Q: What surface of the target does the binder cover?

A: The target is an eCIS core domain-containing protein from Bacteroidales. The binder, a nanobody, lies across its glycine-rich N-terminal stretch and a patch of loops and helices bearing several aromatic side chains. The structures and all gains or losses in binding are computed, not measured.

Q: Here is the target: MKEEGGAAAYTRGEVVCLGEGLLKKVNTKRLAKLLAHELFHVMTRNNIDFRKSMYKIIGFSILDKEIKFSDDVTERFISNPDVNHYDSYAMLSVDGKQQPCTMVICSDRDYAGGSFFDYVHIGLVPLDDKFSPVMKDGKMLMYKLDDASDFYDKVGRNTGYVINPEECLADNFSIALCGDVKELPNPEIINEIVSTIRNFNVD

And the starting nanobody, numbered sequentially rather than by an antibody scheme: QVQLQESGGGLVQAGGSLRLSCAASGSIDDFDSVGWYRQAPGKQREFVAISFAYGIYSAGSVKGRFTISRDNAKNTVYLQMNSLEPEDTAVYYCNVWVGGKQYWGQGTQVTVSA

Structure prediction before any mutation:
Amino acid sequence: MKEEGGAAAYTRGEVVCLGEGLLKKVNTKRLAKLLAHELFHVMTRNNIDFRKSMYKIIGFSILDKEIKFSDDVTERFISNPDVNHYDSYAMLSVDGKQQPCTMVICSDRDYAGGSFFDYVHIGLVPLDDKFSPVMKDGKMLMYKLDDASDFYDKVGRNTGYVINPEECLADNFSIALCGDVKELPNPEIINEIVSTIRNFNVD
Amino acid sequence: QVQLQESGGGLVQAGGSLRLSCAASGSIDDFDSVGWYRQAPGKQREFVAISFAYGIYSAGSVKGRFTISRDNAKNTVYLQMNSLEPEDTAVYYCNVWVGGKQYWGQGTQVTVSA
């Protein structure tokens, strides 16, 4: 019951942990959505076929190994230990062509105030034919989300939490299980999640 | 108003460890986020680590070495700093967001000698 953790709700292997104070102040519906979100991380961590099926819904593919970045580049990455995998990509339209891109969260500036989300950037890193970061003049290429004309066509707009495919899917999964699906921008993503779950369980 | 008091700073040899504490007036369960920032002499403040309801994020420069945690019963936020390097020398600030406002502690000095 008395456990130190990094967040109010988080996962440890196959266990979802909730802070005591959080349990006292959330209503049942919000708690169910929170649990569904964390359950998604447990499921993707422990079942690669499930993870592949879910990522495909938003146009992402899973590689057999981690993408390798140089140490000087990774110093600028912002890490999340629950979702810190660099093994996925989507085919995105950047620089006038469809190319495989992986998502990173980084900062390339000092803190000038504001919220955390004003401080960090989501980067799209194109990959070469060996799925390594494309380099130009000794520097890793990186595009902004707005440079990919089809990014939101793939991930949809049901959630603003699109910092990586894992979190985007976790939110959509929580909506599919516990949320109000009326008037969503992309109900087709919810329908695909539900269909995937049903087919996965009955096979 | 939220009051924050950092402690646990000091002088430590390279490779050593320190644990910073930030005591908050009020329940840290009610905060939107709790976090740590630092400012070295002659430099701008920089992000170290932040904790949200169901997510944490850390700067790449401290990945694997620094861990943010909280003890809600004690209304205290921690920063466990391991494998300290001289480049970690800075004043460390506790930061919280609640109700759309941010609050800062006065800072605690960490000095890492070679």

What happens with I50L+F52K+A53M+Y54R in CDR2?

A: Binder I50 and F52 rest on target F116, with F52 also on F117. A53 makes backbone hydrogen bonds to target A8 and A9, and Y54 touches target L34. The mutant is predicted to impair binding severely. No reliable pose emerges. Lysine may suit the two phenylalanines poorly, but four simultaneous changes obscure the cause.

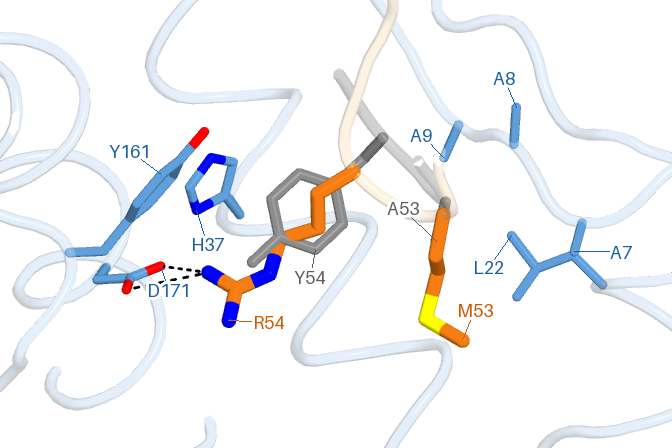
Y54R and A53M near target A8, A9 and Y161, with old side chains gray, new ones orange and target residues blue. These views use one predicted model apiece and draw its polar contacts as dashes; the discussion ignores those that don't recur across predictions.

Q: And D29Y+G55Y?

A: D29, in CDR1, lies against target G21, while G55 grazes target A7 and A9. A much weaker binder is expected. Its placement is uncertain; perhaps there is no room for one or both rings.

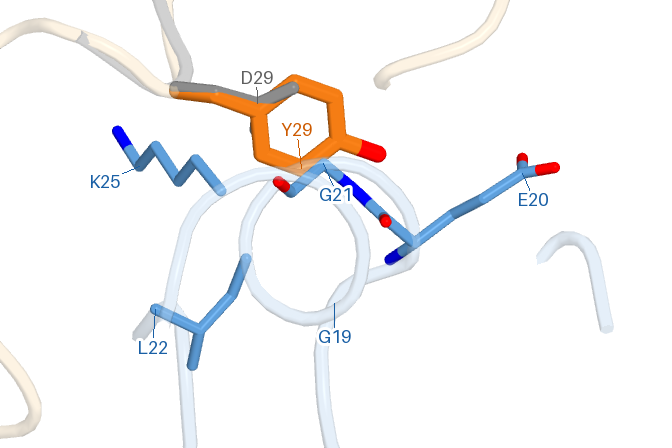
D29Y overlaid on the earlier pose, near target G21 and K25.

Q: What about Y57W?

A: Y57 nestles among target I78, N80, F116 and I163 and hydrogen-bonds to target Y161. Tryptophan is predicted to impair binding sharply. No dependable pose results, possibly because the double ring is too large for this pocket.

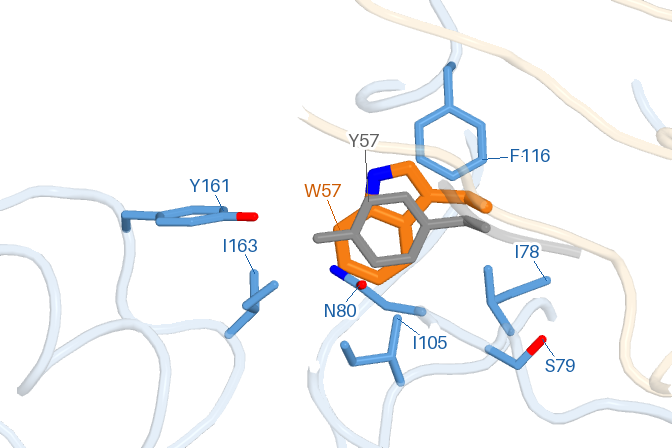
Y57W among target I78, N80, F116 and I163.

Q: How does I56V fare?

A: I56 contacts target G6, A7 and P81. This mutant is expected to be a far weaker binder. It has no convincing pose, and the contacts do not explain why one methyl group matters so much here.

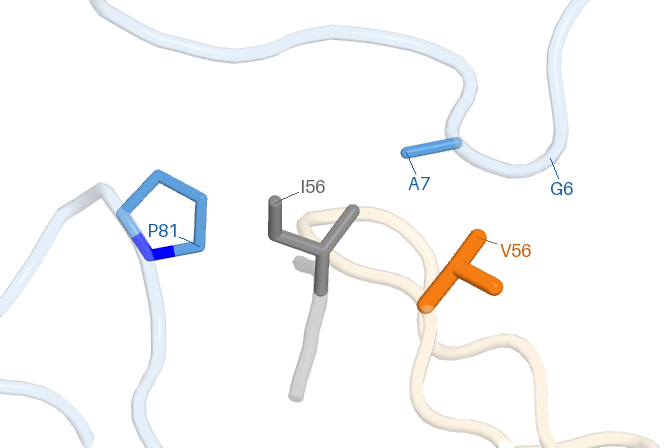
I56V beside target G6, A7 and P81.

Q: And F52Y+A59R?

A: F52 sits on target F116 and F117, and A59 brushes target F77 and I78. The pair is predicted to impair binding greatly, leaving the starting sequence as the working design. The complex is poorly defined. Either change could be responsible, since both put polar groups near greasy surfaces.

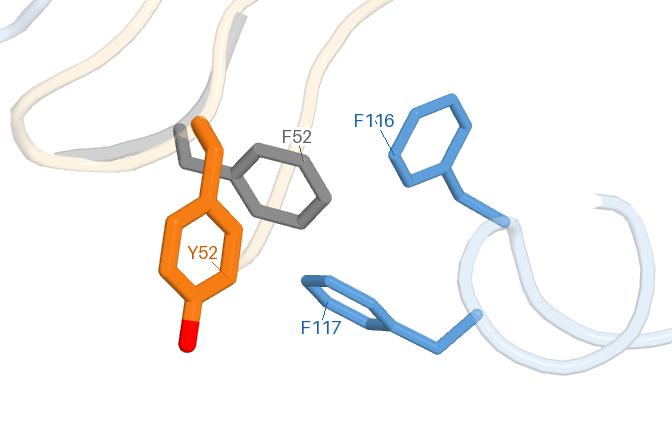
F52Y overlaid on the earlier pose, beside target F116 and F117.

Q: What does Y54R do alone?

A: It replaces the tyrosine touching target L34. The change is predicted to improve binding and enters the working design. R54 keeps that contact, lies against target Y161 and forms a salt bridge with target D171. The charge pairing probably helps, and the first mutant's loss likely involved its other changes.

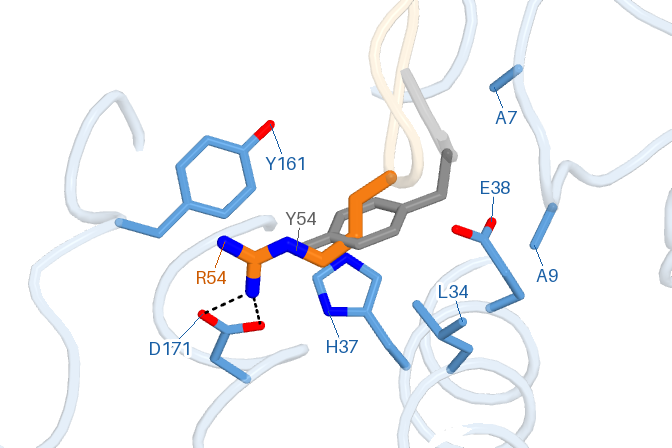
Y54R with target L34, Y161 and D171.

Q: What about F52M?

A: F52 is still on target F116 and F117. Predicted binding is essentially unchanged, so the working design stays. Methionine touches both rings, suggesting that a flexible hydrophobic chain can do this job.

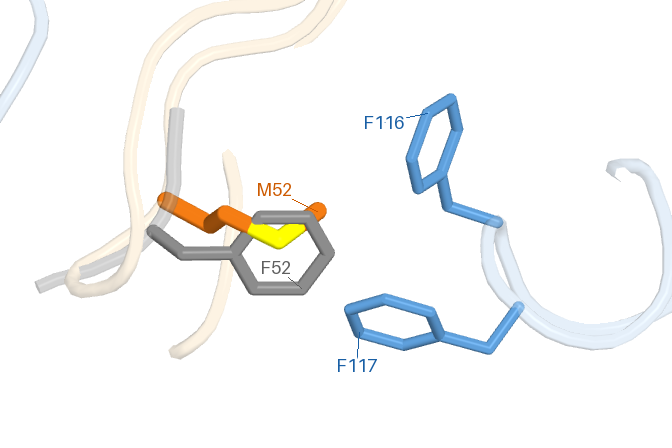
F52M against target F116 and F117.

Q: And Y57F+S58Y?

A: Y57 occupies its pocket and bonds to target Y161, while S58 hydrogen-bonds to target S79 through both backbone and side chain. A weaker binder is expected, and the pair is dropped. F57 keeps the pocket contacts without the hydrogen bond. Y58 retains the backbone pairing and meets target P81, which binder I56 stops touching. Lost hydrogen bonds, including two to target E3 and E4, may contribute.

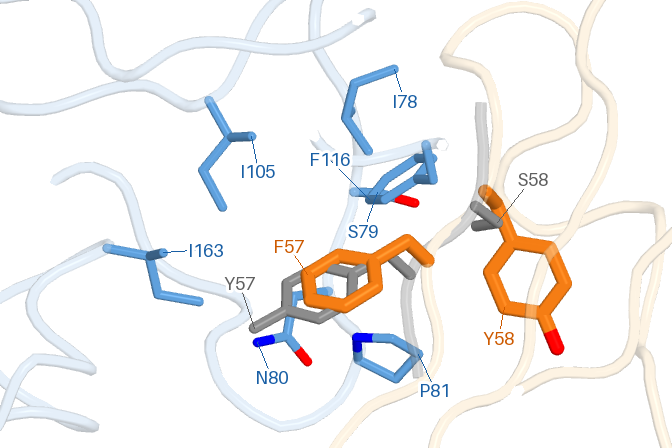
Y57F and S58Y near target I78, S79, P81 and F116.

Q: What follows from Y57N+Q102H?

A: Y57 fills the pocket by target I78 and F116, and Q102, in CDR3, hydrogen-bonds to target Y111. Together the changes are predicted to impair binding heavily. No trustworthy pose remains. Small, polar asparagine may leave the pocket underfilled, though the histidine's effect cannot be separated.

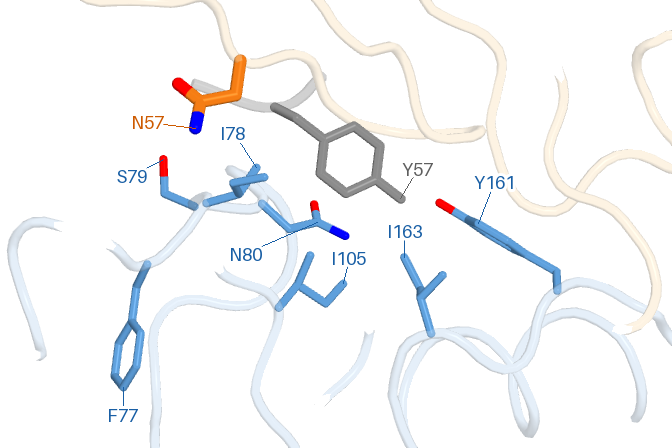
Y57N near target I78, N80, Y161 and I163.

Q: How about D29E+W97E?

A: D29 touches target G21 and K25, and W97, in CDR3, lies on target G114 and S115. The mutant is expected to be a stronger binder and becomes the working design. E29 touches G21, E97 hydrogen-bonds to S115, and binder Q102 gains a bond to G114's backbone. That loop may welcome polar partners, but neither change can be credited alone.

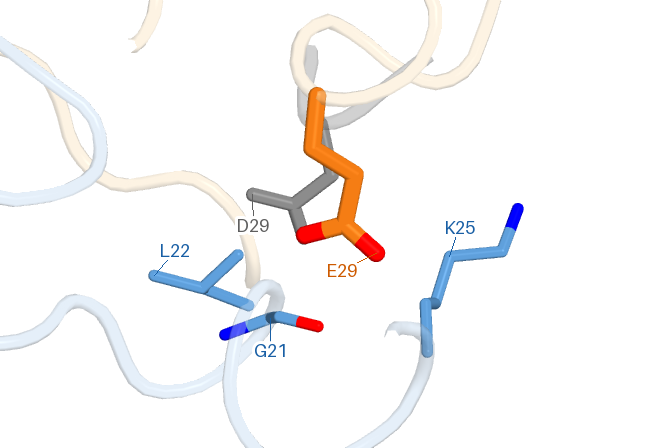
D29E beside target G21 and K25.

Q: And E97L?

A: E97 holds that hydrogen bond to target S115. Leucine is predicted to impair binding markedly and is not kept. It finds no stable contact. The binder also loses salt bridges from D30 to target K25 and from E46 to target R109, along with R45's backbone bond to target Y111. The damage seems to extend beyond one missing bond.

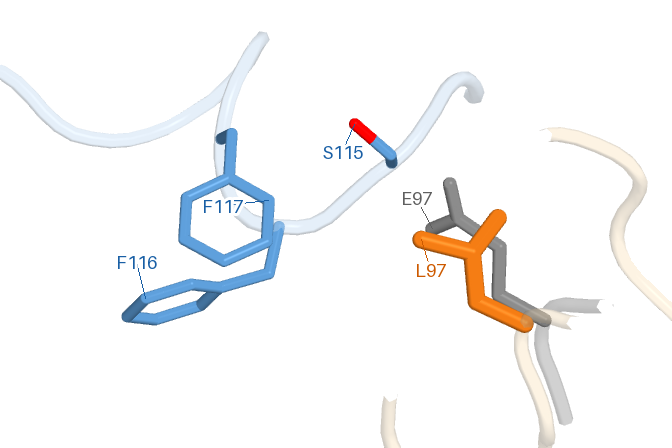
E97L near target S115, F116 and F117.

Q: What if F52M+Y57F are combined?

A: F52 covers target F116 and F117, and Y57 has its pocket and its bond to target Y161. This combination is predicted to improve binding, and both changes are carried forward. M52 and F57 preserve the packing, without that bond. The tyrosine hydroxyl therefore looks dispensable, although the contacts offer no clear reason for the gain.

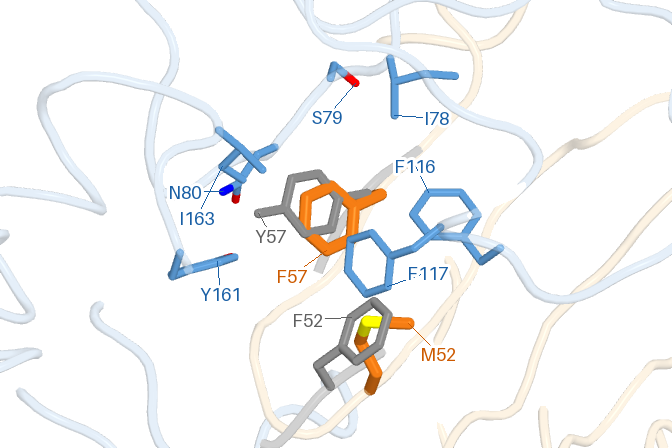
Y57F and F52M with target I78, F116, F117 and I163.

Q: And A53E+I56V+S58Y+E97D?

A: A53 skims target A7 and A8, I56 touches target G5 and P81, and S58 bonds to target S79. E97 now only grazes target S115 and F116. A stronger binder is expected, so all four join the working design. E53 forms a salt bridge with target R30. V56 stays on G5, Y58 keeps the backbone pairing and covers P81, and D97 hardly reaches S115. The new bridge is a plausible but unproven cause. I56V and S58Y both appeared in earlier losing mutants, so context seems to matter.

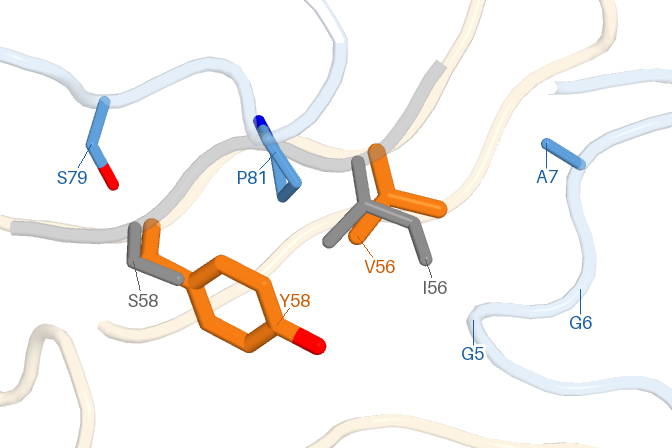
I56V and S58Y near target G5, S79 and P81.

Q: What does R54W do?

A: R54 lies on target Y161 and pairs with target D171. The change is predicted to impair binding substantially and is discarded. Tryptophan contacts target F117 and Y161 but cannot form the salt bridge. As with the original tyrosine, aromatic packing seems a poor substitute for positive charge.

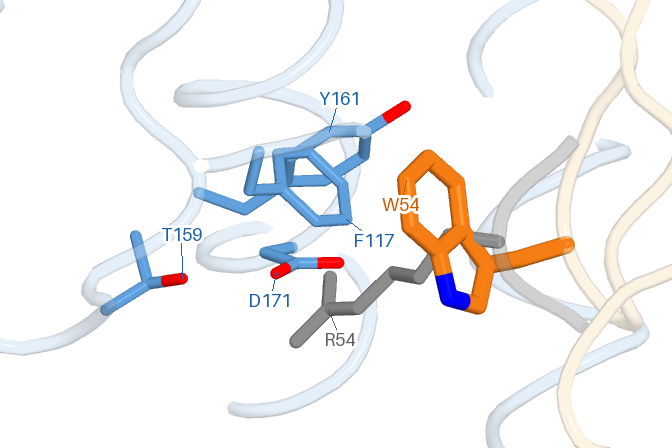
R54W among target F117, Y161 and D171.

Q: And R54N+F57R+Y58L+D97Y?

A: R54 bridges to target D171, F57 fills the pocket, Y58 meets target S79 and P81, and D97 brushes target S115. The mutant is expected to be a much weaker binder. It has no credible pose. Losing the bridge and putting charge in a greasy pocket are both plausible reasons.

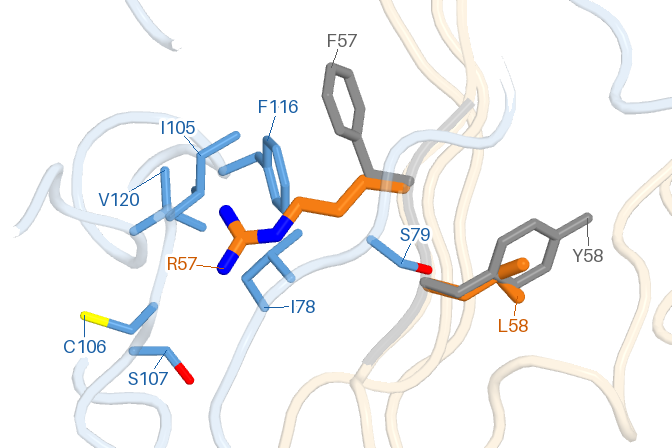
F57R and Y58L overlaid on the earlier pose, near target I78, S79 and F116.

Q: Which design is best overall?

A: The one carrying D29E+F52M+A53E+Y54R+I56V+Y57F+S58Y+W97D. It is expected to be a far stronger binder than the start, with a confidently modelled interface.

Its sequence is: QVQLQESGGGLVQAGGSLRLSCAASGSIEDFDSVGWYRQAPGKQREFVAISMERGVFYAGSVKGRFTISRDNAKNTVYLQMNSLEPEDTAVYYCNVDVGGKQYWGQGTQVTVSA

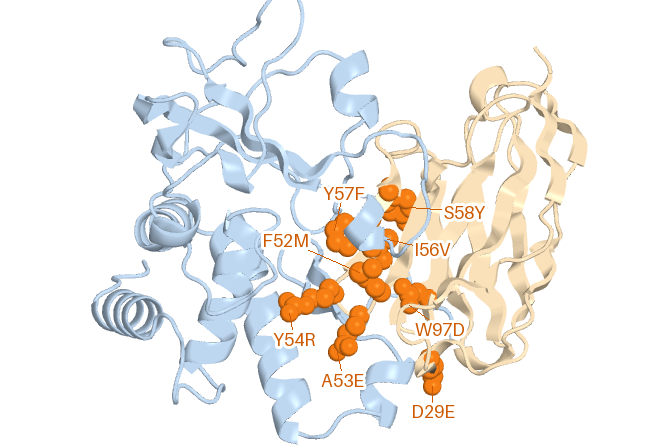
The final complex, with the target pale blue, the binder pale orange and side chains that differ from the start as orange spheres.

Q: What does this target want from a binder?

A: The predictions favor a hydrophobic center, with binder F47, I50, M52 and F57 gathered around target F116. Position 52 accepts methionine or phenylalanine, and 57 suits a single aromatic ring. Around that center they favor complementary charges: R54 for target D171, best supported by single changes, then E53 for target R30 and D30 for target K25. Position 97 does well with an acidic residue. Backbone bonds from binder R45, Y58, G60 and I68 line the edges.

They disfavor tryptophan at 54 or 57 and leucine at 97. On weaker evidence from combined changes, they also disfavor lysine at 52 and asparagine or arginine at 57. Even a small change such as I56V needs judging alongside its neighbors.